Student: The target is Craniofacial development protein 2-like from Plakobranchidae, possibly a single domain of it.

Target sequence: MDLNIILVYVPTSTSSEEEIKTFYEELEKAMSECTSQDPLIIMGDFNAKVGHHGNEKAVGKHGLGIKNEQGEQLVTWCDEHGLIIGNTCFEQPARRKWTWKQPGYNARNQIDFILVKERFRNALLSAKSYPGADCYSDHIPVIAKFRL

Starting binder sequence: QIEVEESNYLKIKQKKDSIELEPKIKKDNKPASSIEKIKIKLDGNKIKSITKIYKYKKDKSEIIKLKVKLEN

Here is the predicted structure of the unmutated complex.
């Protein structure tokens, strides 16, 4: 059995519509190259806010913040591909949800996500941010626990 | 036995109960990826947790595939 991990990074809002379209096309290609029987984890900085939307299957009830345009693209793409945004699925304090703190401001956002296929949702046991971790970054570590 | 396939972007350090991935350093002394560290904790030959840490800002998007081979 192979575990497939796809790591992503989407740069800030300076990306053009064409660059974002290309990103999702390349991500779809990378995902399609994985055997459907093997587990797949997509994780990264999507630079997108998804909130706690009630209509799409992809978003759980516990996302942080308010969905933006980039988040709508991500959520729509996840919904089309049978993916769940794992760190929106657990009831937990806000300090366990945010992933990025804007330097010099009090703003804290959830823009890093862990995506799993719907059929593997139950293998994801938790997805928590660790704001007390000693790292030299505006992003804080995210730890996803699995039963795989 | 657990193996991680070779990556053009990340170097692999295998430890007793974990696998750590860090960016390769390019000739211009810049990291090959936005990712500072991936730590995969193991329980025997099963995945227990994955930790991801970002540190580096990049101007272009990145998609990095990793395959972890697990013996059953």
């Amino acid at each position: 059995m192979d575990l497939n991990i796809i790591l992503v990074y989407v740069p800030t809002s300076t990306s053009s519509e064409e660059e974002i379209k290309t990103f999702y096309e390349e991500l779809e290609k990378a995902m399609s190259e994985c055997t459907s029987q093997d587990p797949l984890i997509i994780m990264g900085d999507f630079n997108a806010k998804v909130g706690h939307h009630g209509n799409e299957k992809a978003v759980g009830k516990h996302g942080l913040g308010i969905k933006n345009e980039q988040g709508e693209q991500l959520v729509t793409w996840c919904d089309e591909h049978g993916l769940i945004i794992g760190n929106t699925c657990f009831e937990q304090p806000a300090r366990r949800k945010w992933t990025w703190k804007q330097p010099g401001y009090n703003a804290r956002n959830q823009i890093d996500f862990i995506l799993v296929k719907e059929r593997f949702r139950n293998a994801l046991l938790s997805a928590k941010s660790y704001p007390g971790a000693d790292c030299y970054s505006d992003h804080i570590p995210v730890i996803a626990k699995f039963r795989l | 036995q657990i193996e991680v396939e070779e990556s053009n972007y990340l170097k692999i350090k295998q430890k007793k109960d974990s696998i750590e991935l860090e960016p390769k350093i390019k000739k211009d002394n810049k990291p090959a990826s936005s990712i500072e560290k991936i730590k995969i904790k193991l329980d025997g030959n099963k995945i227990k947790s994955i930790t991801k840490i970002y540190k580096y800002k990049k101007d272009k998007s990145e998609i990095i595939k990793l395959k972890v081979k697990l013996e059953n």

Tutor: All structures and binding effects here are computational predictions, not experimental measurements.

Student: Is predicted binding better after Ile35Val + Lys52Arg + Leu70Gln? These binder residues rest, respectively, against the target's Leu7, Met43 and Gly44, and Met1.

Tutor: Not better; about unchanged. Arg52 forms a salt bridge with target Asp112, but contacts with Leu7, Met43 and Met1 weaken. Gains and losses may cancel. The starting binder remains the parent sequence.

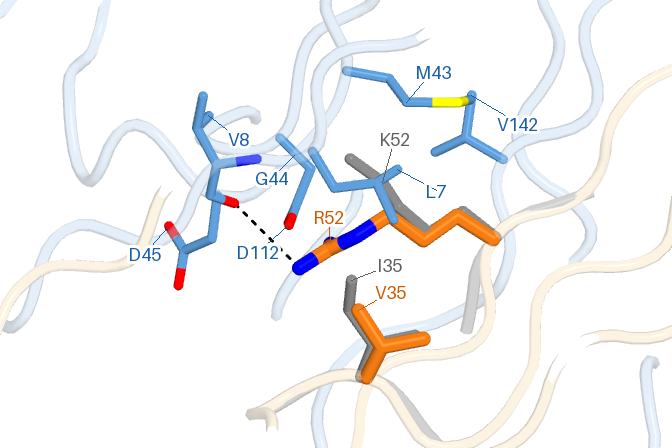
Lys52Arg and Ile35Val near target Leu7, Met43 and Asp112, with old side chains gray, new ones orange and target residues blue. Each close-up shows one of several predicted models, with close polar atoms joined by dashes; the text counts only contacts that most of the models share.

Student: What happens to predicted affinity with Asp59Leu + Lys60Arg? Both loop residues graze target Pro11, and Lys60 also grazes Tyr9.

Tutor: It falls. The new residues only brush Tyr9, and the binder's Ser34 loses its contact there. Leucine may find too little surface to bury.

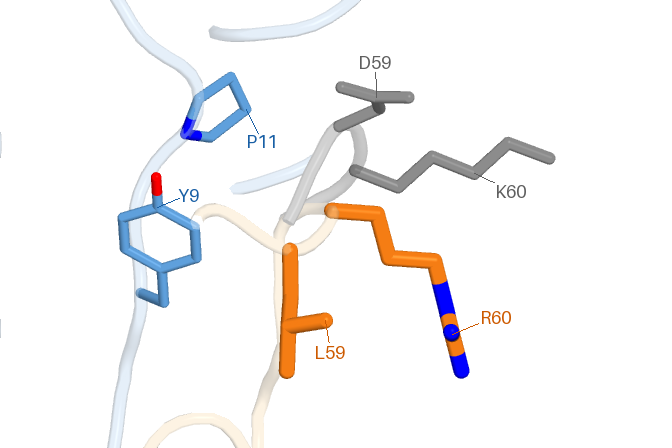
Asp59Leu and Lys60Arg beside target Tyr9 and Pro11.

Student: Does Ile35Val + Glu62Val make a better binder in the model? Ile35 touches target Leu7; Glu62 lies against target Tyr9 and hydrogen-bonds to it, backbone to backbone.

Tutor: No, a far worse one, with no reliable binding arrangement. Val35 was tolerated earlier, so suspicion falls on losing Glu62.

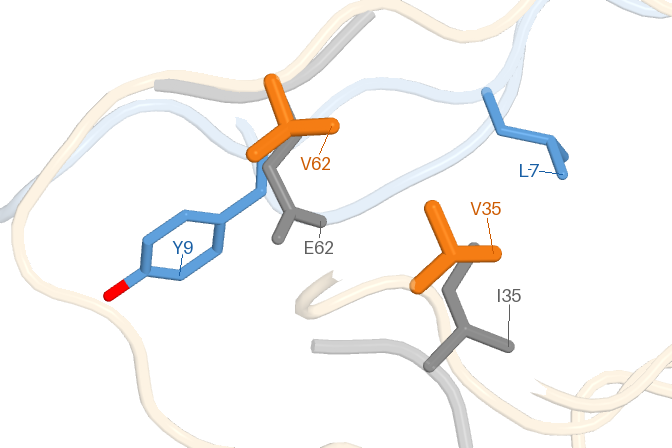
Glu62Val and Ile35Val with target Leu7 and Tyr9.

Student: What would you expect from Ile40Val + Ile50His + Tyr54Thr? Ile40 grazes target Ile5, Ile50 sits against Met43 and Phe146, and Tyr54 hydrogen-bonds to the Val8 and Asp45 backbones.

Tutor: Expect weaker binding, in a different orientation. Val40 pairs with target Leu3, while His50 and Thr54 have no lasting contacts. Polar histidine probably suits that hydrophobic patch poorly.

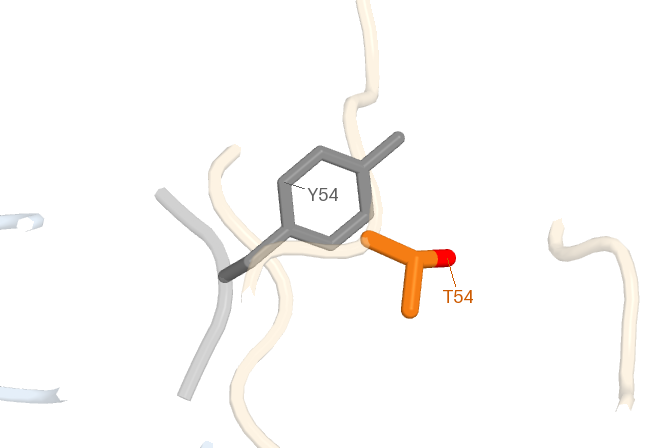
Tyr54Thr, with the old binder overlaid on the new pose and no target residue near enough to draw.

Student: Is predicted binding better after Ile35Leu + Ile47Asp + Lys69Gln? Ile35 contacts target Leu7, Ile47 contacts Leu3 and Leu148, and Lys69 skims Met1 and Asp2.

Tutor: No, it's worse. The binder shifts, Leu35 and Asp47 disengage, and Gln69 remains marginal. Placing a charge between two leucines is a plausible cost.

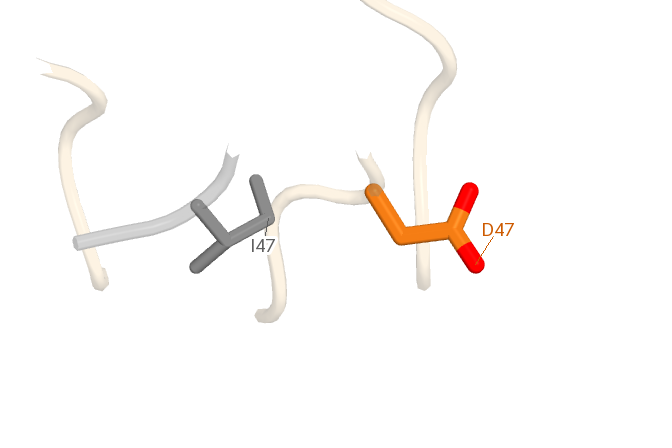
Ile47Asp, with the old binder overlaid on the new pose and no target residue within drawing range.

Student: What happens to modelled affinity with Ala32Leu + Tyr54Pro + Ser61Ile? Ala32 is free of the target, Tyr54 has its hydrogen bonds and touches His139, and Ser61 brushes Tyr9, Pro11 and Phe23.

Tutor: It drops. Pro54 lies along target His139 to Pro141 and Ile61 reaches Val10 and Phe23, but the binder's Lys58 and Glu62 stop packing against Tyr9. That loss may outweigh the gains.

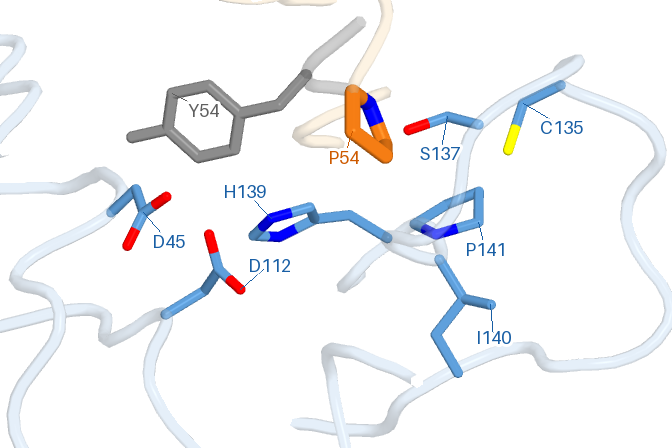
Tyr54Pro among target Cys135, Ser137, His139, Ile140 and Pro141.

Student: Does Leu10Tyr + Lys52Leu + Glu62Gly improve predicted binding? Leu10 grazes target Leu7, Lys52 covers Met43 and Gly44, and Glu62 leans on Tyr9.

Tutor: No, it weakens it. Tyr10 stays peripheral, Leu52 misses Gly44, and Gly62 retains only its backbone bond. Glycine's flexibility may also loosen the strand.

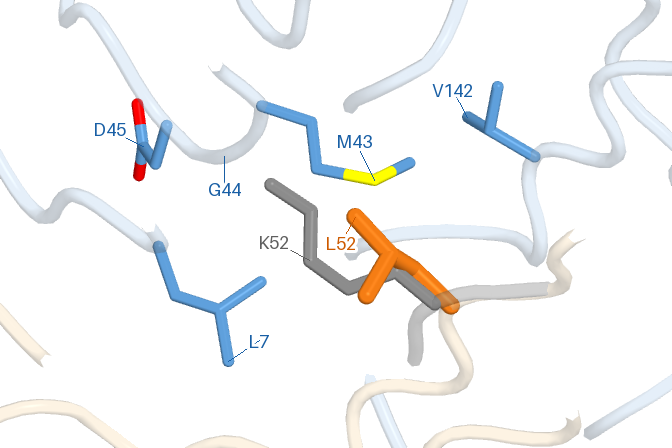
Lys52Leu near target Met43, Gly44 and Val142.

Student: What would you expect from Leu10Glu + Ile50Tyr + Ile63Phe? Leu10 skims target Leu7, Ile50 meets Met43 and Phe146, and Ile63 nestles against Phe23, Glu26 and Leu27 on a target helix.

Tutor: Expect much weaker binding. The binder docks differently, and none of the three holds a contact. The aromatic rings may be too bulky for the isoleucine sites.

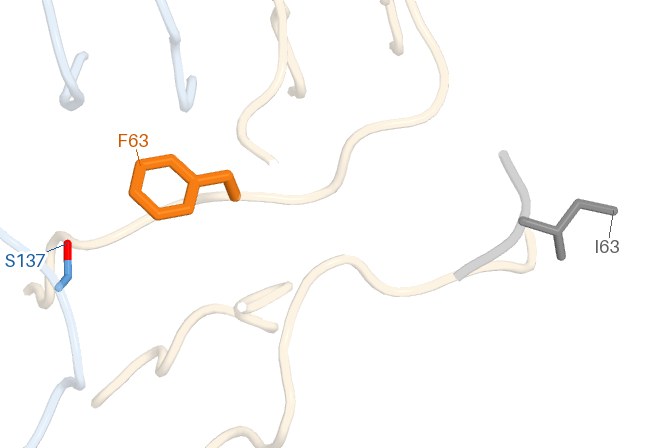
Ile63Phe near target Ser137, with the old binder overlaid on the new pose.

Student: Is predicted binding better after Lys39Ile + Lys52His + Tyr54Pro? Lys39 has no stable partner, Lys52 touches target Met43 and Gly44, and Tyr54 reaches Asp45 and His139.

Tutor: Far better, yes, and this candidate becomes the parent sequence. His52 keeps lysine's contacts, and Pro54 rests on target His139 and Ile140. Ile39 stays off the interface but might stabilize its own strand. Pro54 also appeared in a weaker candidate, so the credit goes to the combination.

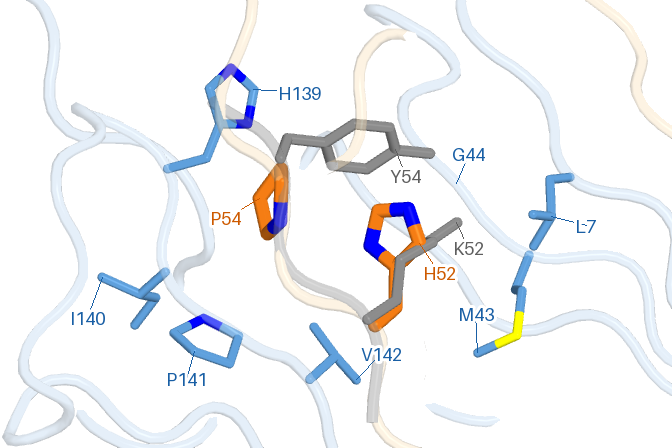
Tyr54Pro and Lys52His by target Met43, Gly44, His139 and Ile140.

Student: What happens to predicted affinity with Ser34Phe + His52Leu + Glu62Ile? Ser34 and Glu62 both touch target Tyr9; His52 touches Met43 and Gly44.

Tutor: It falls sharply. Phe34 spreads over target Leu7 to Tyr9, Ile62 keeps glutamate's contacts, and Leu52 loses Gly44. The contacts hardly explain so large a drop.

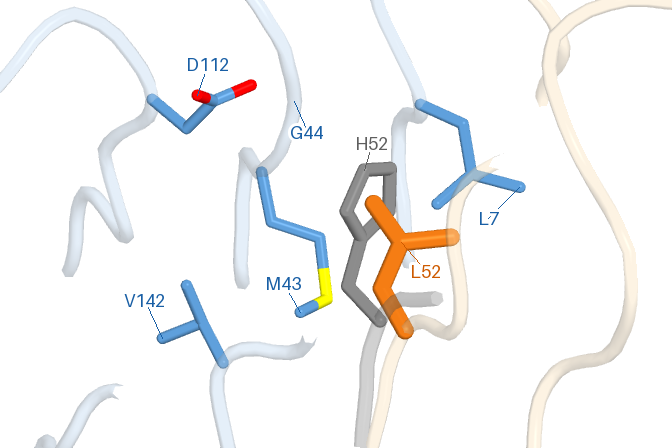
His52Leu near target Met43, Gly44 and Val142.

Student: Does Ile47Trp + Glu62Ser make a better binder in the model? Ile47 now contacts target Leu148, and Glu62 still contacts Tyr9.

Tutor: No, a worse one. Trp47 adds target Leu3, Pro39 and Phe146, but Ser62 stops packing on Tyr9, and the binder's Ser34 and Lys58 lose interactions there too. That weakened grip may be responsible.

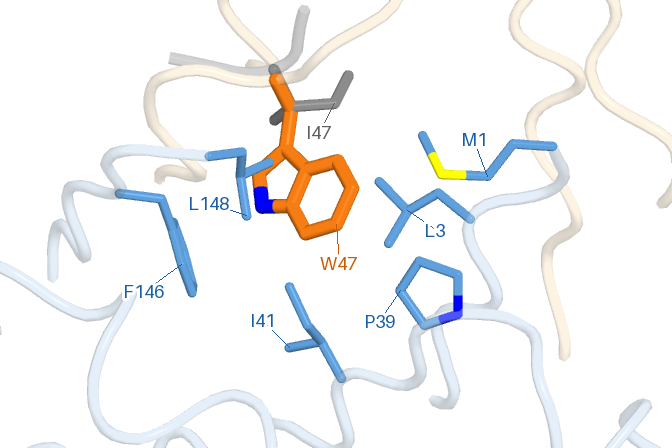
Ile47Trp among target Leu3, Pro39, Phe146 and Leu148.

Student: What would you expect from Ser34Gly + Lys41Gly? Ser34 touches target Tyr9, while Lys41 has no lasting contact.

Tutor: Expect weaker binding, likely. Neither glycine engages the target, so one Tyr9 contact disappears. Gly41 could also destabilize its strand.

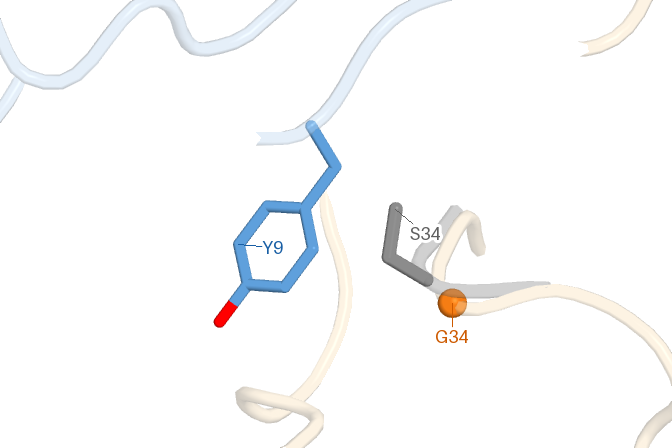
Ser34Gly beside target Tyr9.

Student: Is predicted binding better after Thr51Val + Glu62Met + Ile64Val? Thr51 contacts target Ile143, Glu62 contacts Tyr9, and Ile64 pairs with the Leu7 backbone.

Tutor: No, it's much worse. Both valines preserve their partners, but Met62 keeps only its backbone bond, and the binder's Lys58 loses its hydrogen bond to Tyr9. Every candidate replacing Glu62 has suffered, suggesting that glutamate helps organize this region.

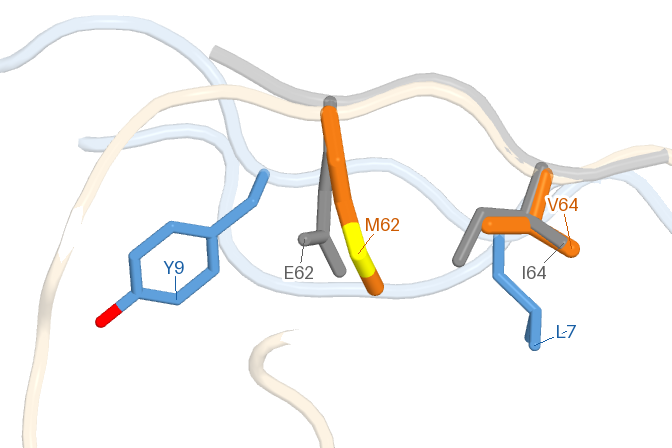
Glu62Met and Ile64Val against target Leu7 and Tyr9.

Student: What happens to modelled affinity with His52Leu + Ser61Asp + Ile63Pro? His52 meets target Met43 and Gly44, Ser61 brushes the Tyr9 region, and Ile63 contacts Phe23, Glu26 and Leu27.

Tutor: It drops steeply. Leu52 loses Gly44, Asp61 just grazes Tyr9, and Pro63 loses Phe23. The binder's Glu62 also loses its backbone bond to Tyr9, so proline probably distorts the strand here.

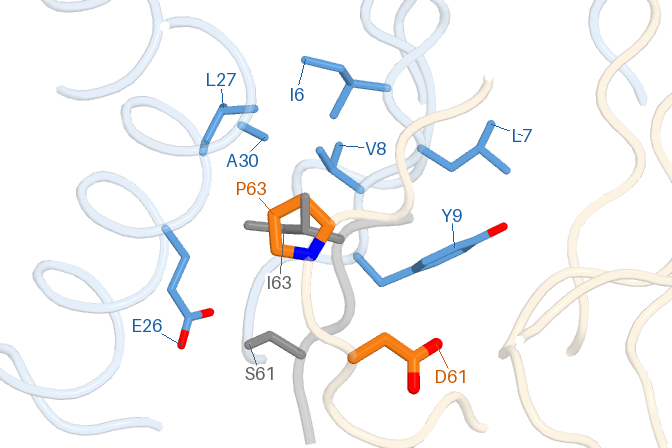
Ile63Pro and Ser61Asp near target Tyr9, Glu26 and Leu27.

Student: Does Glu36Asp + Lys65Pro improve predicted binding? Glu36 skims target Cys135 and Tyr136; Lys65 lies on Ala30 and forms a salt bridge with Glu33.

Tutor: No, it weakens it greatly. Asp36 loses touch, and Pro65 only brushes target Ile5 and Ile6. The likely costs are the missing salt bridge and a proline in mid-strand.

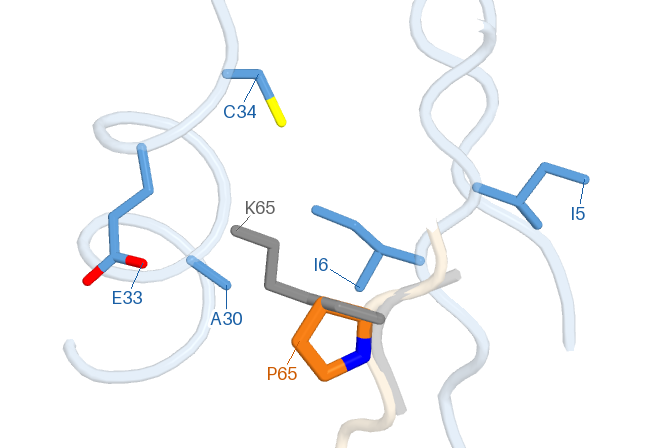
Lys65Pro near target Ile5, Ile6, Ala30 and Glu33.

Student: What would you expect from Ile63Asn + Ile64Trp? Ile63 sits against the target helix, and Ile64 bonds to the Leu7 backbone.

Tutor: Expect far weaker binding. Trp64 keeps that bond without adding packing, while Asn63 retains Glu26 but loses Phe23 and Leu27. Those hydrophobic residues presumably need a nonpolar partner.

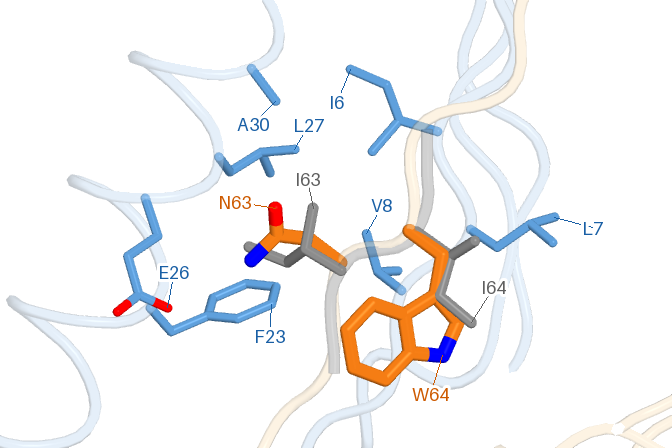
Ile63Asn and Ile64Trp with target Leu7, Phe23, Glu26 and Leu27.

Student: Is predicted binding better after Lys55Leu + Leu66Trp? Lys55 grazes target Tyr136 and Ser137; Leu66 pairs with Ile5 and packs against both Ile5 and Leu7.

Tutor: No, it's far worse. Leu55 stays marginal, Trp66 loses Leu7, and the binder's Ser34 and Glu62 stop packing on Tyr9. Tryptophan may be too large to sit as leucine does.

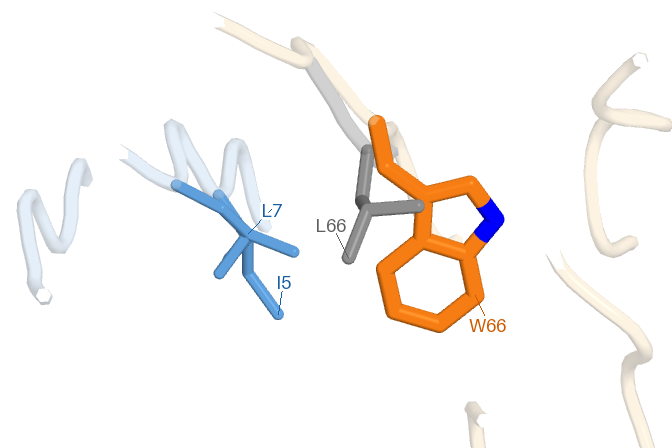
Leu66Trp beside target Ile5 and Leu7.

Student: What happens to predicted affinity with Ile38Leu + Leu70Glu? Ile38 touches target Leu7, and Leu70 touches Met1 and bonds to its backbone.

Tutor: It rises, making this the parent sequence. Leu38 keeps Leu7, while Glu70 gives up Met1 and merely grazes Asp2. The binder's Pro54 and Lys55 gain contacts with target Tyr136, Ser137 and Pro141, although His52 loses Met43. Better seating on that target loop may help, but neither replacement is isolated.

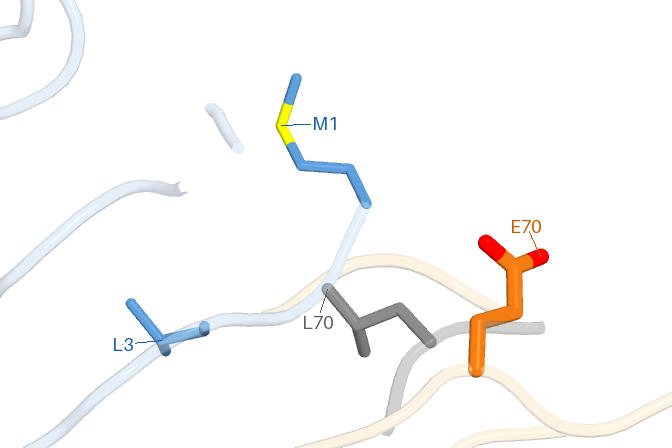
Leu70Glu near target Met1 and Leu3.

Student: Does Ile63Val + Lys69Arg make a better binder in the model? Ile63 contacts target Phe23, Glu26 and Leu27; Lys69 now contacts Asp2.

Tutor: No, it's about the same, so the parent sequence stands. Val63 keeps all three partners, probably because it resembles isoleucine in branching and hydrophobicity. Arg69 only brushes Asp2.

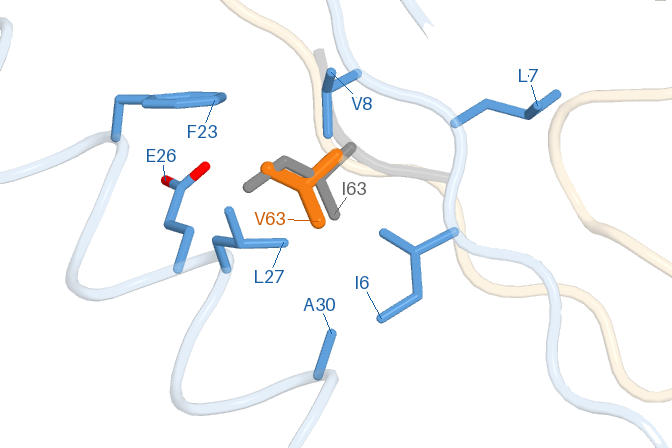
Ile63Val against target Phe23, Glu26 and Leu27.

Student: Which candidate is best overall?

Tutor: The one carrying Ile38Leu + Lys39Ile + Lys52His + Tyr54Pro + Leu70Glu. It is predicted to bind far better than the start, with a confidently modelled interface.

Final sequence: QIEVEESNYLKIKQKKDSIELEPKIKKDNKPASSIEKLIIKLDGNKIKSITHIPKYKKDKSEIIKLKVKEEN

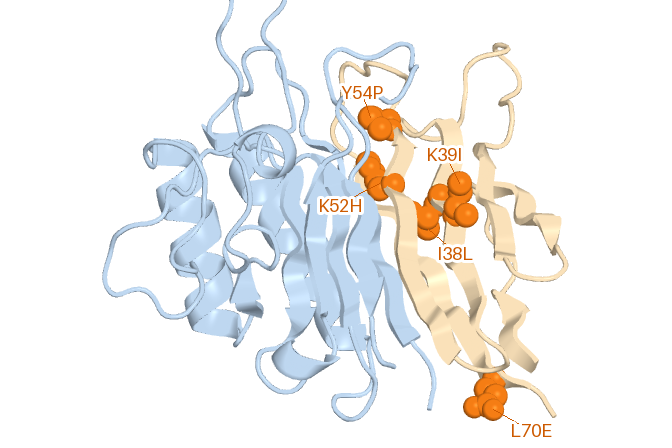
The final complex, target pale blue and binder pale orange, with side chains changed from the start as orange spheres.

Student: What does this target want from a binder?

Tutor: The predictions favor two strands paired with the target's backbone: binder positions 48, 50 and 52 with target Phe146, Ala144 and Val142, and positions 62, 64, 66 and 68 with Tyr9, Leu7, Ile5 and Leu3.

They favor medium-sized aliphatic side chains on the hydrophobic patches: Ile47 on target Leu3, Ile50 on Met43 and Phe146, Leu38 and Leu66 on Leu7, and isoleucine or valine at 63 on Phe23 and Leu27. The binder's Ser34, Lys58 and Glu62 are worth keeping around target Tyr9, as is Lys65 opposite Glu33. His52 and Pro54 do well together with Ile39, and position 70 tolerates polar residues.

The replacements were made in groups, so individual blame is uncertain. Still, the predictions discourage replacing Glu62, leucine at 52, proline at 63 or 65, and polar or bulky aromatic residues at 47, 50 and 63, along with tryptophan at 64 or 66.